Side-chain preferences of a nanobody against a terminase domain

An arginine, able to offer both hydrogen bonds and a long flank to lie against, projects from a strand at the site examined here. The target was the terminase large subunit gp17-like C-terminal domain-containing protein from Nitrobacteraceae. All structures and effects came from computation, and none was measured experimentally.

Target sequence: MINTSTWTQQYVTPRDEWIVAADIGQSVDPTAVCALQHIVRGTGRMVPHEASKTLRQERVETFHIRHLERLPLGMAYPTQIQHVANLLGREPLVGAKLVIDYTGVGRPVFDMFDRAGLRPHGVLITAGNETTSNGNIFHVPKQTLISQLEARLHSGELKIAADIADAPALRDELKDFARAVSAAGRVSFNARSGSHDDLVLAVAIGLFLALGMNRSSISELIL

Starting nanobody: QVQLVESGGGLVQPGGSLRLSCAASGFTFGKYMMTWVRQAPGKGPEWIAFISMFDFTYYADSTKGRFTISRDNAKNTLYLQMTSLKPEDTALYYCARHPAYHGLESLLRYRGPGTQVTVSS

Computed backbone of the complex, before any changes:
Amino acid sequence: MINTSTWTQQYVTPRDEWIVAADIGQSVDPTAVCALQHIVRGTGRMVPHEASKTLRQERVETFHIRHLERLPLGMAYPTQIQHVANLLGREPLVGAKLVIDYTGVGRPVFDMFDRAGLRPHGVLITAGNETTSNGNIFHVPKQTLISQLEARLHSGELKIAADIADAPALRDELKDFARAVSAAGRVSFNARSGSHDDLVLAVAIGLFLALGMNRSSISELIL
Amino acid sequence: QVQLVESGGGLVQPGGSLRLSCAASGFTFGKYMMTWVRQAPGKGPEWIAFISMFDFTYYADSTKGRFTISRDNAKNTLYLQMTSLKPEDTALYYCARHPAYHGLESLLRYRGPGTQVTVSS
């Protein structure tokens, strides 16, 4: 047994943050909206790291889908923006970050959200292999979104709140998504009329923003 | 089993008013967003009013200012107050449980049989 009584103790910085994610549609595909709660906590355990002679608090990280919805087809963009503004004005979503699928809507609709004061981040899905950003727009490889979502589904860190309507059906479709990724190595986010992928995409871009905002104390800075 | 039953339709003169009700059962009413949809003869369905789980309300341009959607979660009942009715409001009106997860098929799947509103002098 190693004597660790003189080692430096490092504690987890707790986080409890909210993200609203939207895959904006209109006439053909409905807008999908997701509210995600990102929780980081320390446990009562201190884990030794011999190389640095530190005791580090065990870290638990979870992502909770607290709200999912689709808006009616044919809802005009100004009305959709008012709906998102109303959500962001309601606790616990006051102060939540907003992310929208920039790939689907492009600059004009993104600017409507921005002019409304909602301070959106955007995700532009790319075929490349690096995540980059230009202002509030993230250029994100499709495989990055797929891999992040799959990893957190399989780890059990992505959770669906029990009070979401149709939670079992949503849970099954997310599991089918993860199984298809594992079997084929490729999955499309191409939602069409009648597709189930618009809610999965909203969850994926929300998770992406949560993970990009996640700051560790020391170890993540080495990468 | 999900069940939605509309009532309150009828014949009314232009400029008149009606209040539609929708009795809901077989699901947790307050967990779902609800909508009123109408279908005039020979036309496709048209959403006209929408109420979110947080009681935010939205209206199609054709009905804004004249119609009011509301609900009573304790009674599992959705309402549509219609005023200043016009002949072009003549349609079958039905309530629908708006899908939280699935696409357009879910809206069509969970609706009532409708109540007829006829606006005629």

Numbering is sequential along each chain, not by an antibody scheme. Every change was made to the nanobody, on the best design so far, called the baseline.

Changing Tyr58 to Asn and Glu105 to Tyr weakened the modelled interaction. Tyr58, in CDR2, had rested against target Met75, Thr79 and His83 and hydrogen-bonded to His83 and Asn86, whereas Glu105 in CDR3 had no stable partner. The variant could not be placed reliably, plausibly for want of the ring.

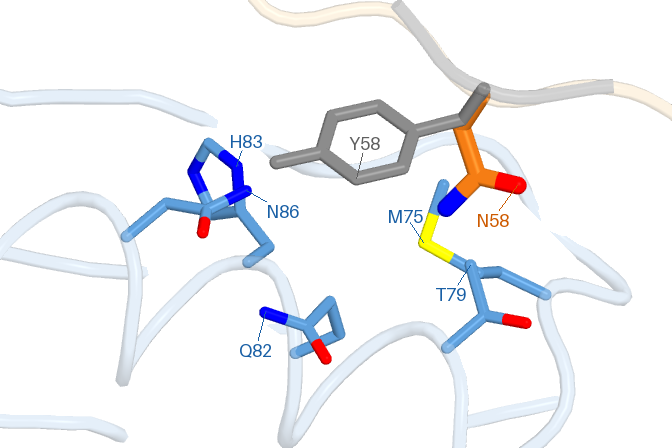
Tyr58 to Asn, overlaid on the baseline pose near target His83 and Asn86, with the old side chain gray, the new orange and the target blue. Here and below, any dashes link polar atoms that lie close in one sampled model; some don't hold up in repeat predictions, and the text doesn't count them.

Tyr32 to Met, Tyr58 to Arg and Ala100 to Val also gave a weaker modelled interaction. The pose was uncertain. Two engaged tyrosines had been removed, since Tyr32 in CDR1 had touched target Ala165 and hydrogen-bonded to Asp166.

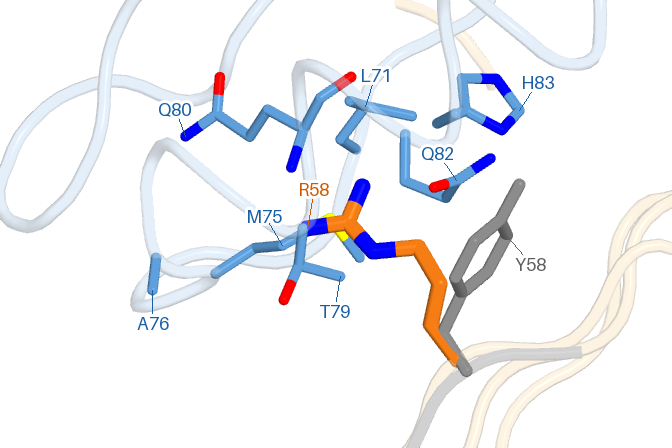
Tyr58 to Arg, overlaid near target Met75, Thr79 and His83.

With Phe54 to Asp, Ala100 to Leu and His102 to Trp, the modelled interaction weakened and no dependable pose emerged. Phe54 had lain against target His67, Leu87 and Arg90, where a carboxylate probably replaced a broad nonpolar face poorly. The bulkier CDR3 residues may also have contributed.

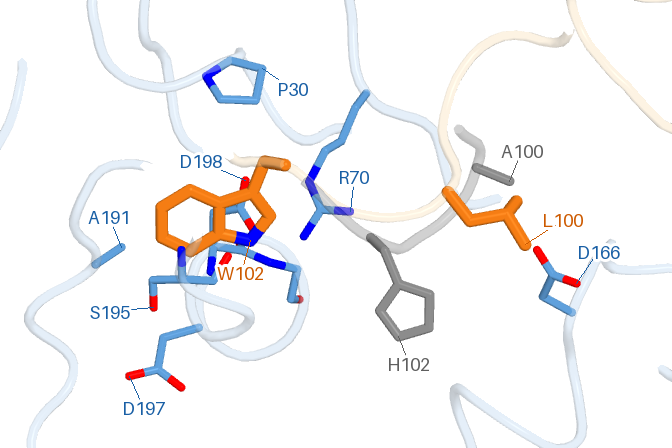
His102 to Trp and Ala100 to Leu, overlaid near target Arg70 and Leu199.

Pairing His98 to Gly with His102 to Tyr made the modelled interaction weaker. Both CDR3 histidines had hydrogen-bonded to target Arg70, and His98 had also met target Pro72. Glycine may have loosened the loop, although the structure was too uncertain to tell.

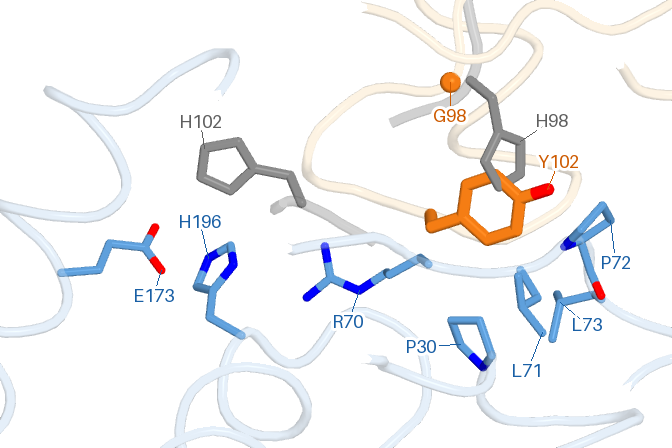
His102 to Tyr and His98 to Gly, overlaid near target Arg70 and Pro72.

Pairing Met53 to Ser with His102 to Tyr made the modelled interaction stronger, and both changes were kept. Tyr102 lay against target Arg70 and His196 in place of the earlier backbone hydrogen bond, while Ser53 gave up most of the contact with target His67. Elsewhere, Phe50 reached target Leu71 and Tyr32 lost its bond to target Asp166. The result suggested that Gly98 had been the previous design's liability.

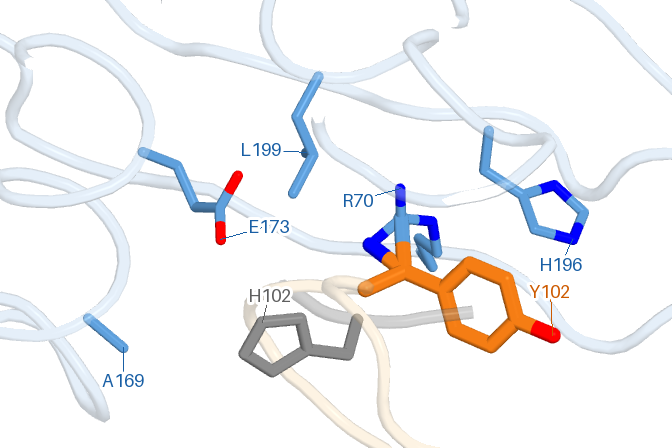
His102 to Tyr beside target Arg70 and His196.

After Met33 to Ser, His98 to Thr and Tyr102 to Ser, the modelled interaction became much stronger, establishing a new baseline. Ser33 only grazed target Glu69, Thr98 still touched target Arg70 without the hydrogen bond, and Ser102 made little contact. However, Ala100 gained a backbone hydrogen bond to target Arg70 and contact with Asp166, and Phe50 met target Met75. Together, the smaller side chains may have let their neighbours settle closer.

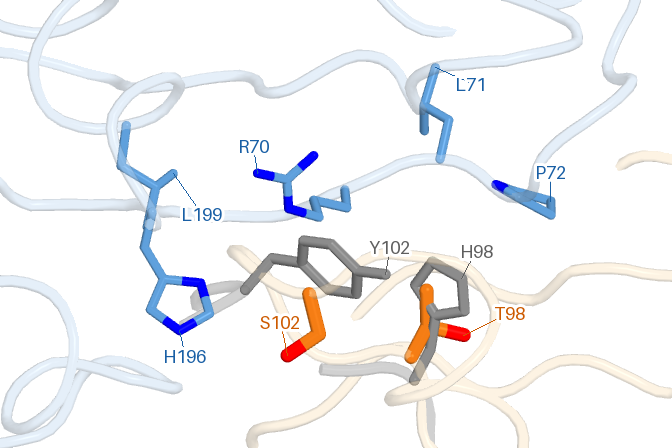
Tyr102 to Ser and His98 to Thr beside target Arg70 and Pro72.

Tyr58 to Ile with Tyr101 to Leu greatly weakened the modelled interaction, leaving the pose unresolved. Isoleucine could not supply the side-chain hydrogen bonds to target His83 and Asn86, and leucine removed a CDR3 ring that had contacted target Ala169, His196 and Leu199.

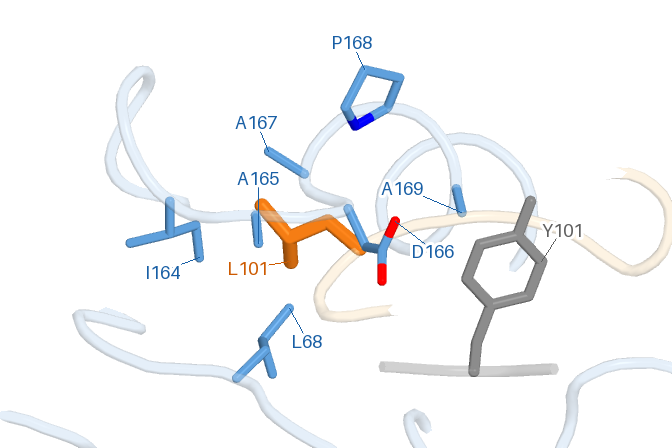
Tyr101 to Leu, overlaid near target Asp166 and Ala169.

A much weaker modelled interaction followed Phe56 to Thr, Tyr58 to His and Tyr101 to Asp. Thr56 retained target Asn86 but lost Leu87 and Arg90. His58 still lay along the target helix without either hydrogen bond, hinting that a ring alone was insufficient. Asp101 exchanged the tyrosine's partners for target Ser195.

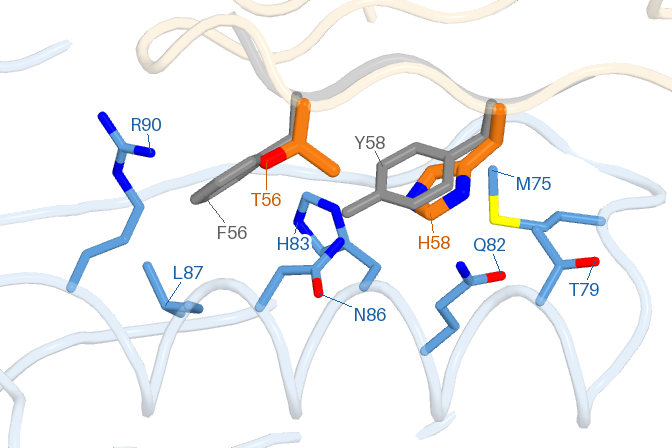
Tyr58 to His and Phe56 to Thr beside target His83, Asn86 and Arg90.

Ser33 to His, Phe56 to Asn and Ala100 to Gln left the modelled interaction far weaker, with no trustworthy placement. Ala100 had fitted against target Leu68, Glu69 and Asp166, with Ser33 nearby, so crowding may have compounded the loss of the Phe56 ring.

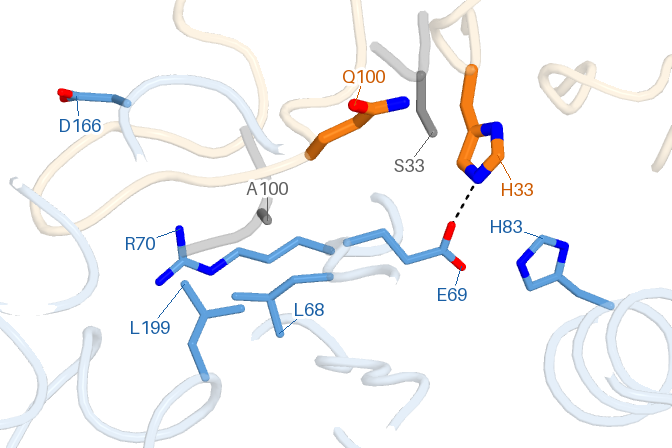
Ala100 to Gln and Ser33 to His near target Glu69 and Asp166.

With Lys31 to Phe, Thr98 to Glu and Ala100 to Glu, the modelled interaction again weakened sharply. Lys31 had touched target Asp163, Ile164 and Ala165. Removing its positive charge and adding carboxylates near target Glu69 and Asp166 could have caused repulsion, but no reliable pose was available to check this.

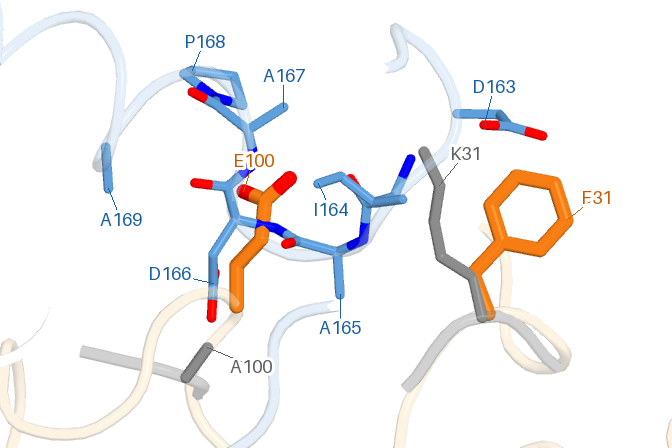
Ala100 to Glu and Lys31 to Phe, overlaid near target Asp163 and Asp166.

Changing Ser53 to Tyr, Pro99 to Leu and Tyr101 to Phe weakened the modelled interaction. Phe101 kept target Ala169 but lost His196, Leu199 and the backbone bond to Arg70, while Leu99 remained peripheral. Contact between Tyr53 and target His67, and new CDR1 hydrogen bonds, apparently did not compensate.

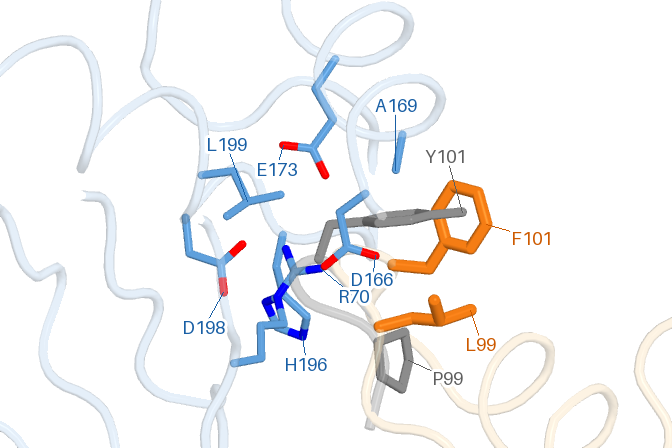
Tyr101 to Phe and Pro99 to Leu near target Arg70, Ala169 and His196.

Phe56 to Tyr, Tyr58 to Leu and Leu104 to Tyr produced a far weaker modelled interaction and an indeterminate pose. Losing the bonds from Tyr58 to the target helix was again a likely cause, although added bulk at position 56, or at 104, which had only brushed target Leu73, could not be excluded.

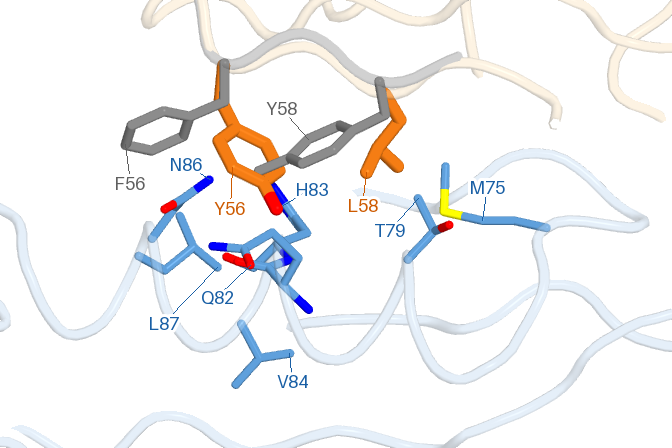
Tyr58 to Leu and Phe56 to Tyr, overlaid near target His83 and Asn86.

Tyr32 to Ile, Ser52 to Ala and Thr98 to Asn strengthened the modelled interaction and were carried forward. All three kept their partners, so their own contacts did not explain the gain. The nanobody shifted, however, and Ser33 hydrogen-bonded to target Glu69, and Ser53 to target His67 and Glu69. These bonds may have outweighed the contacts lost between Phe54 and target His67, Tyr58 and target Gln82, and the Ala100 backbone and target Arg70.

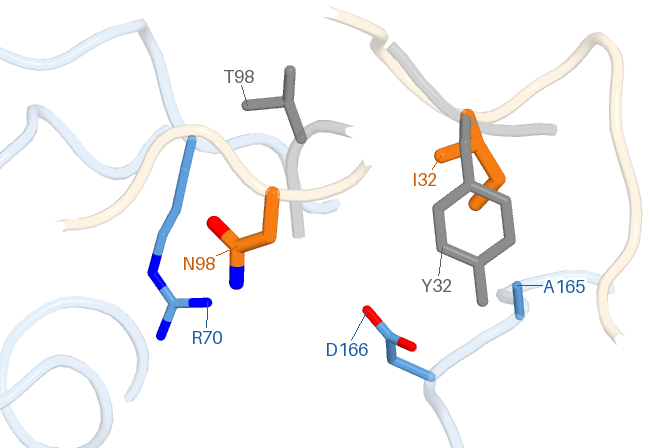
Tyr32 to Ile and Thr98 to Asn beside target Ala165 and Arg70.

On this baseline, Ser53 to Arg, Tyr58 to Ser and Pro99 to Arg made the modelled interaction much weaker. The resulting arrangement was uncertain, but the changes removed side chains bonded to the target's strand and helix, along with a proline that had rested on target Pro72.

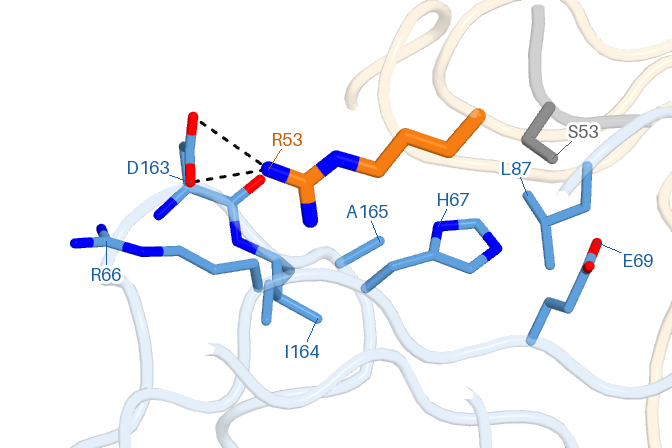
Ser53 to Arg near target His67 and Glu69.

Ser53 to Pro with Phe56 to Asp also weakened the modelled interaction greatly, without yielding a credible pose. Proline lacks the hydroxyl and backbone NH that serine could offer target His67 and Glu69, and aspartate probably could not replace the ring against target Asn86 and Arg90.

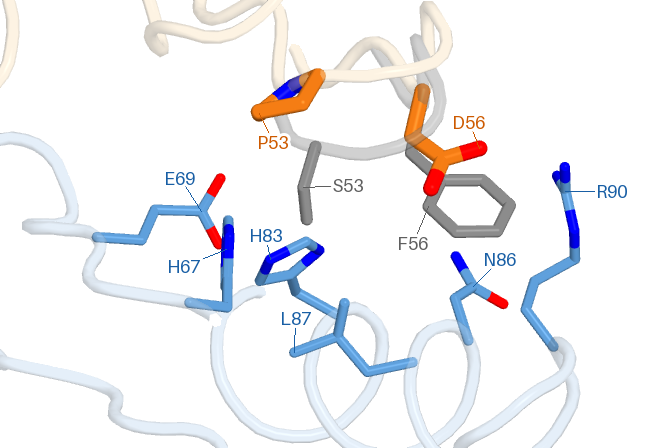
Ser53 to Pro and Phe56 to Asp, overlaid near target Glu69 and Arg90.

The best design overall therefore differed from the start by Ile32, Ser33, Ala52, Ser53, Asn98 and Ser102. Its interface was confidently predicted, and its modelled interaction was far stronger than that of the starting nanobody.

Final sequence: QVQLVESGGGLVQPGGSLRLSCAASGFTFGKISMTWVRQAPGKGPEWIAFIASFDFTYYADSTKGRFTISRDNAKNTLYLQMTSLKPEDTALYYCARNPAYSGLESLLRYRGPGTQVTVSS

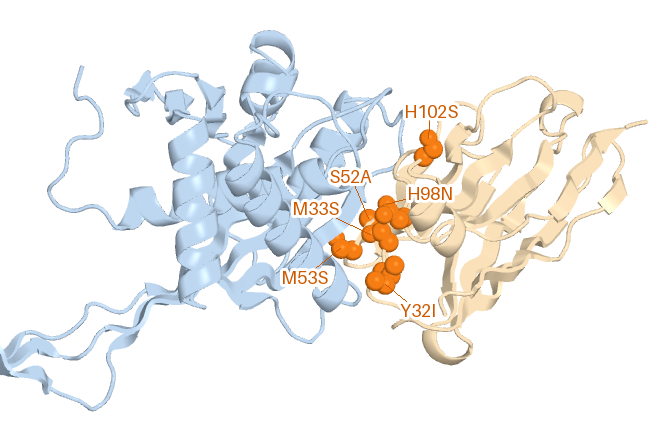
The final complex, with the target pale blue, the nanobody pale orange and the changed side chains as orange spheres.

The predictions favored an aromatic face on the binder: Trp47 and Phe50 over target Pro72 and Met75, Phe54 and Phe56 against target Arg90 and the adjoining helix, and Tyr58 bonded to target His83 and Asn86. They also favored small polar residues at 33 and 53 facing target Glu69, and a compact Asn98, Pro99 and Ala100 along target Arg70 and Pro72, flanked by Arg97 in a salt bridge with target Asp166 and Tyr101 against target Ser195. Replacing the CDR2 aromatics or Tyr101, enlarging Ala100 and introducing acidic side chains all accompanied weaker modelled interactions and appeared best avoided, although none of these changes was examined alone.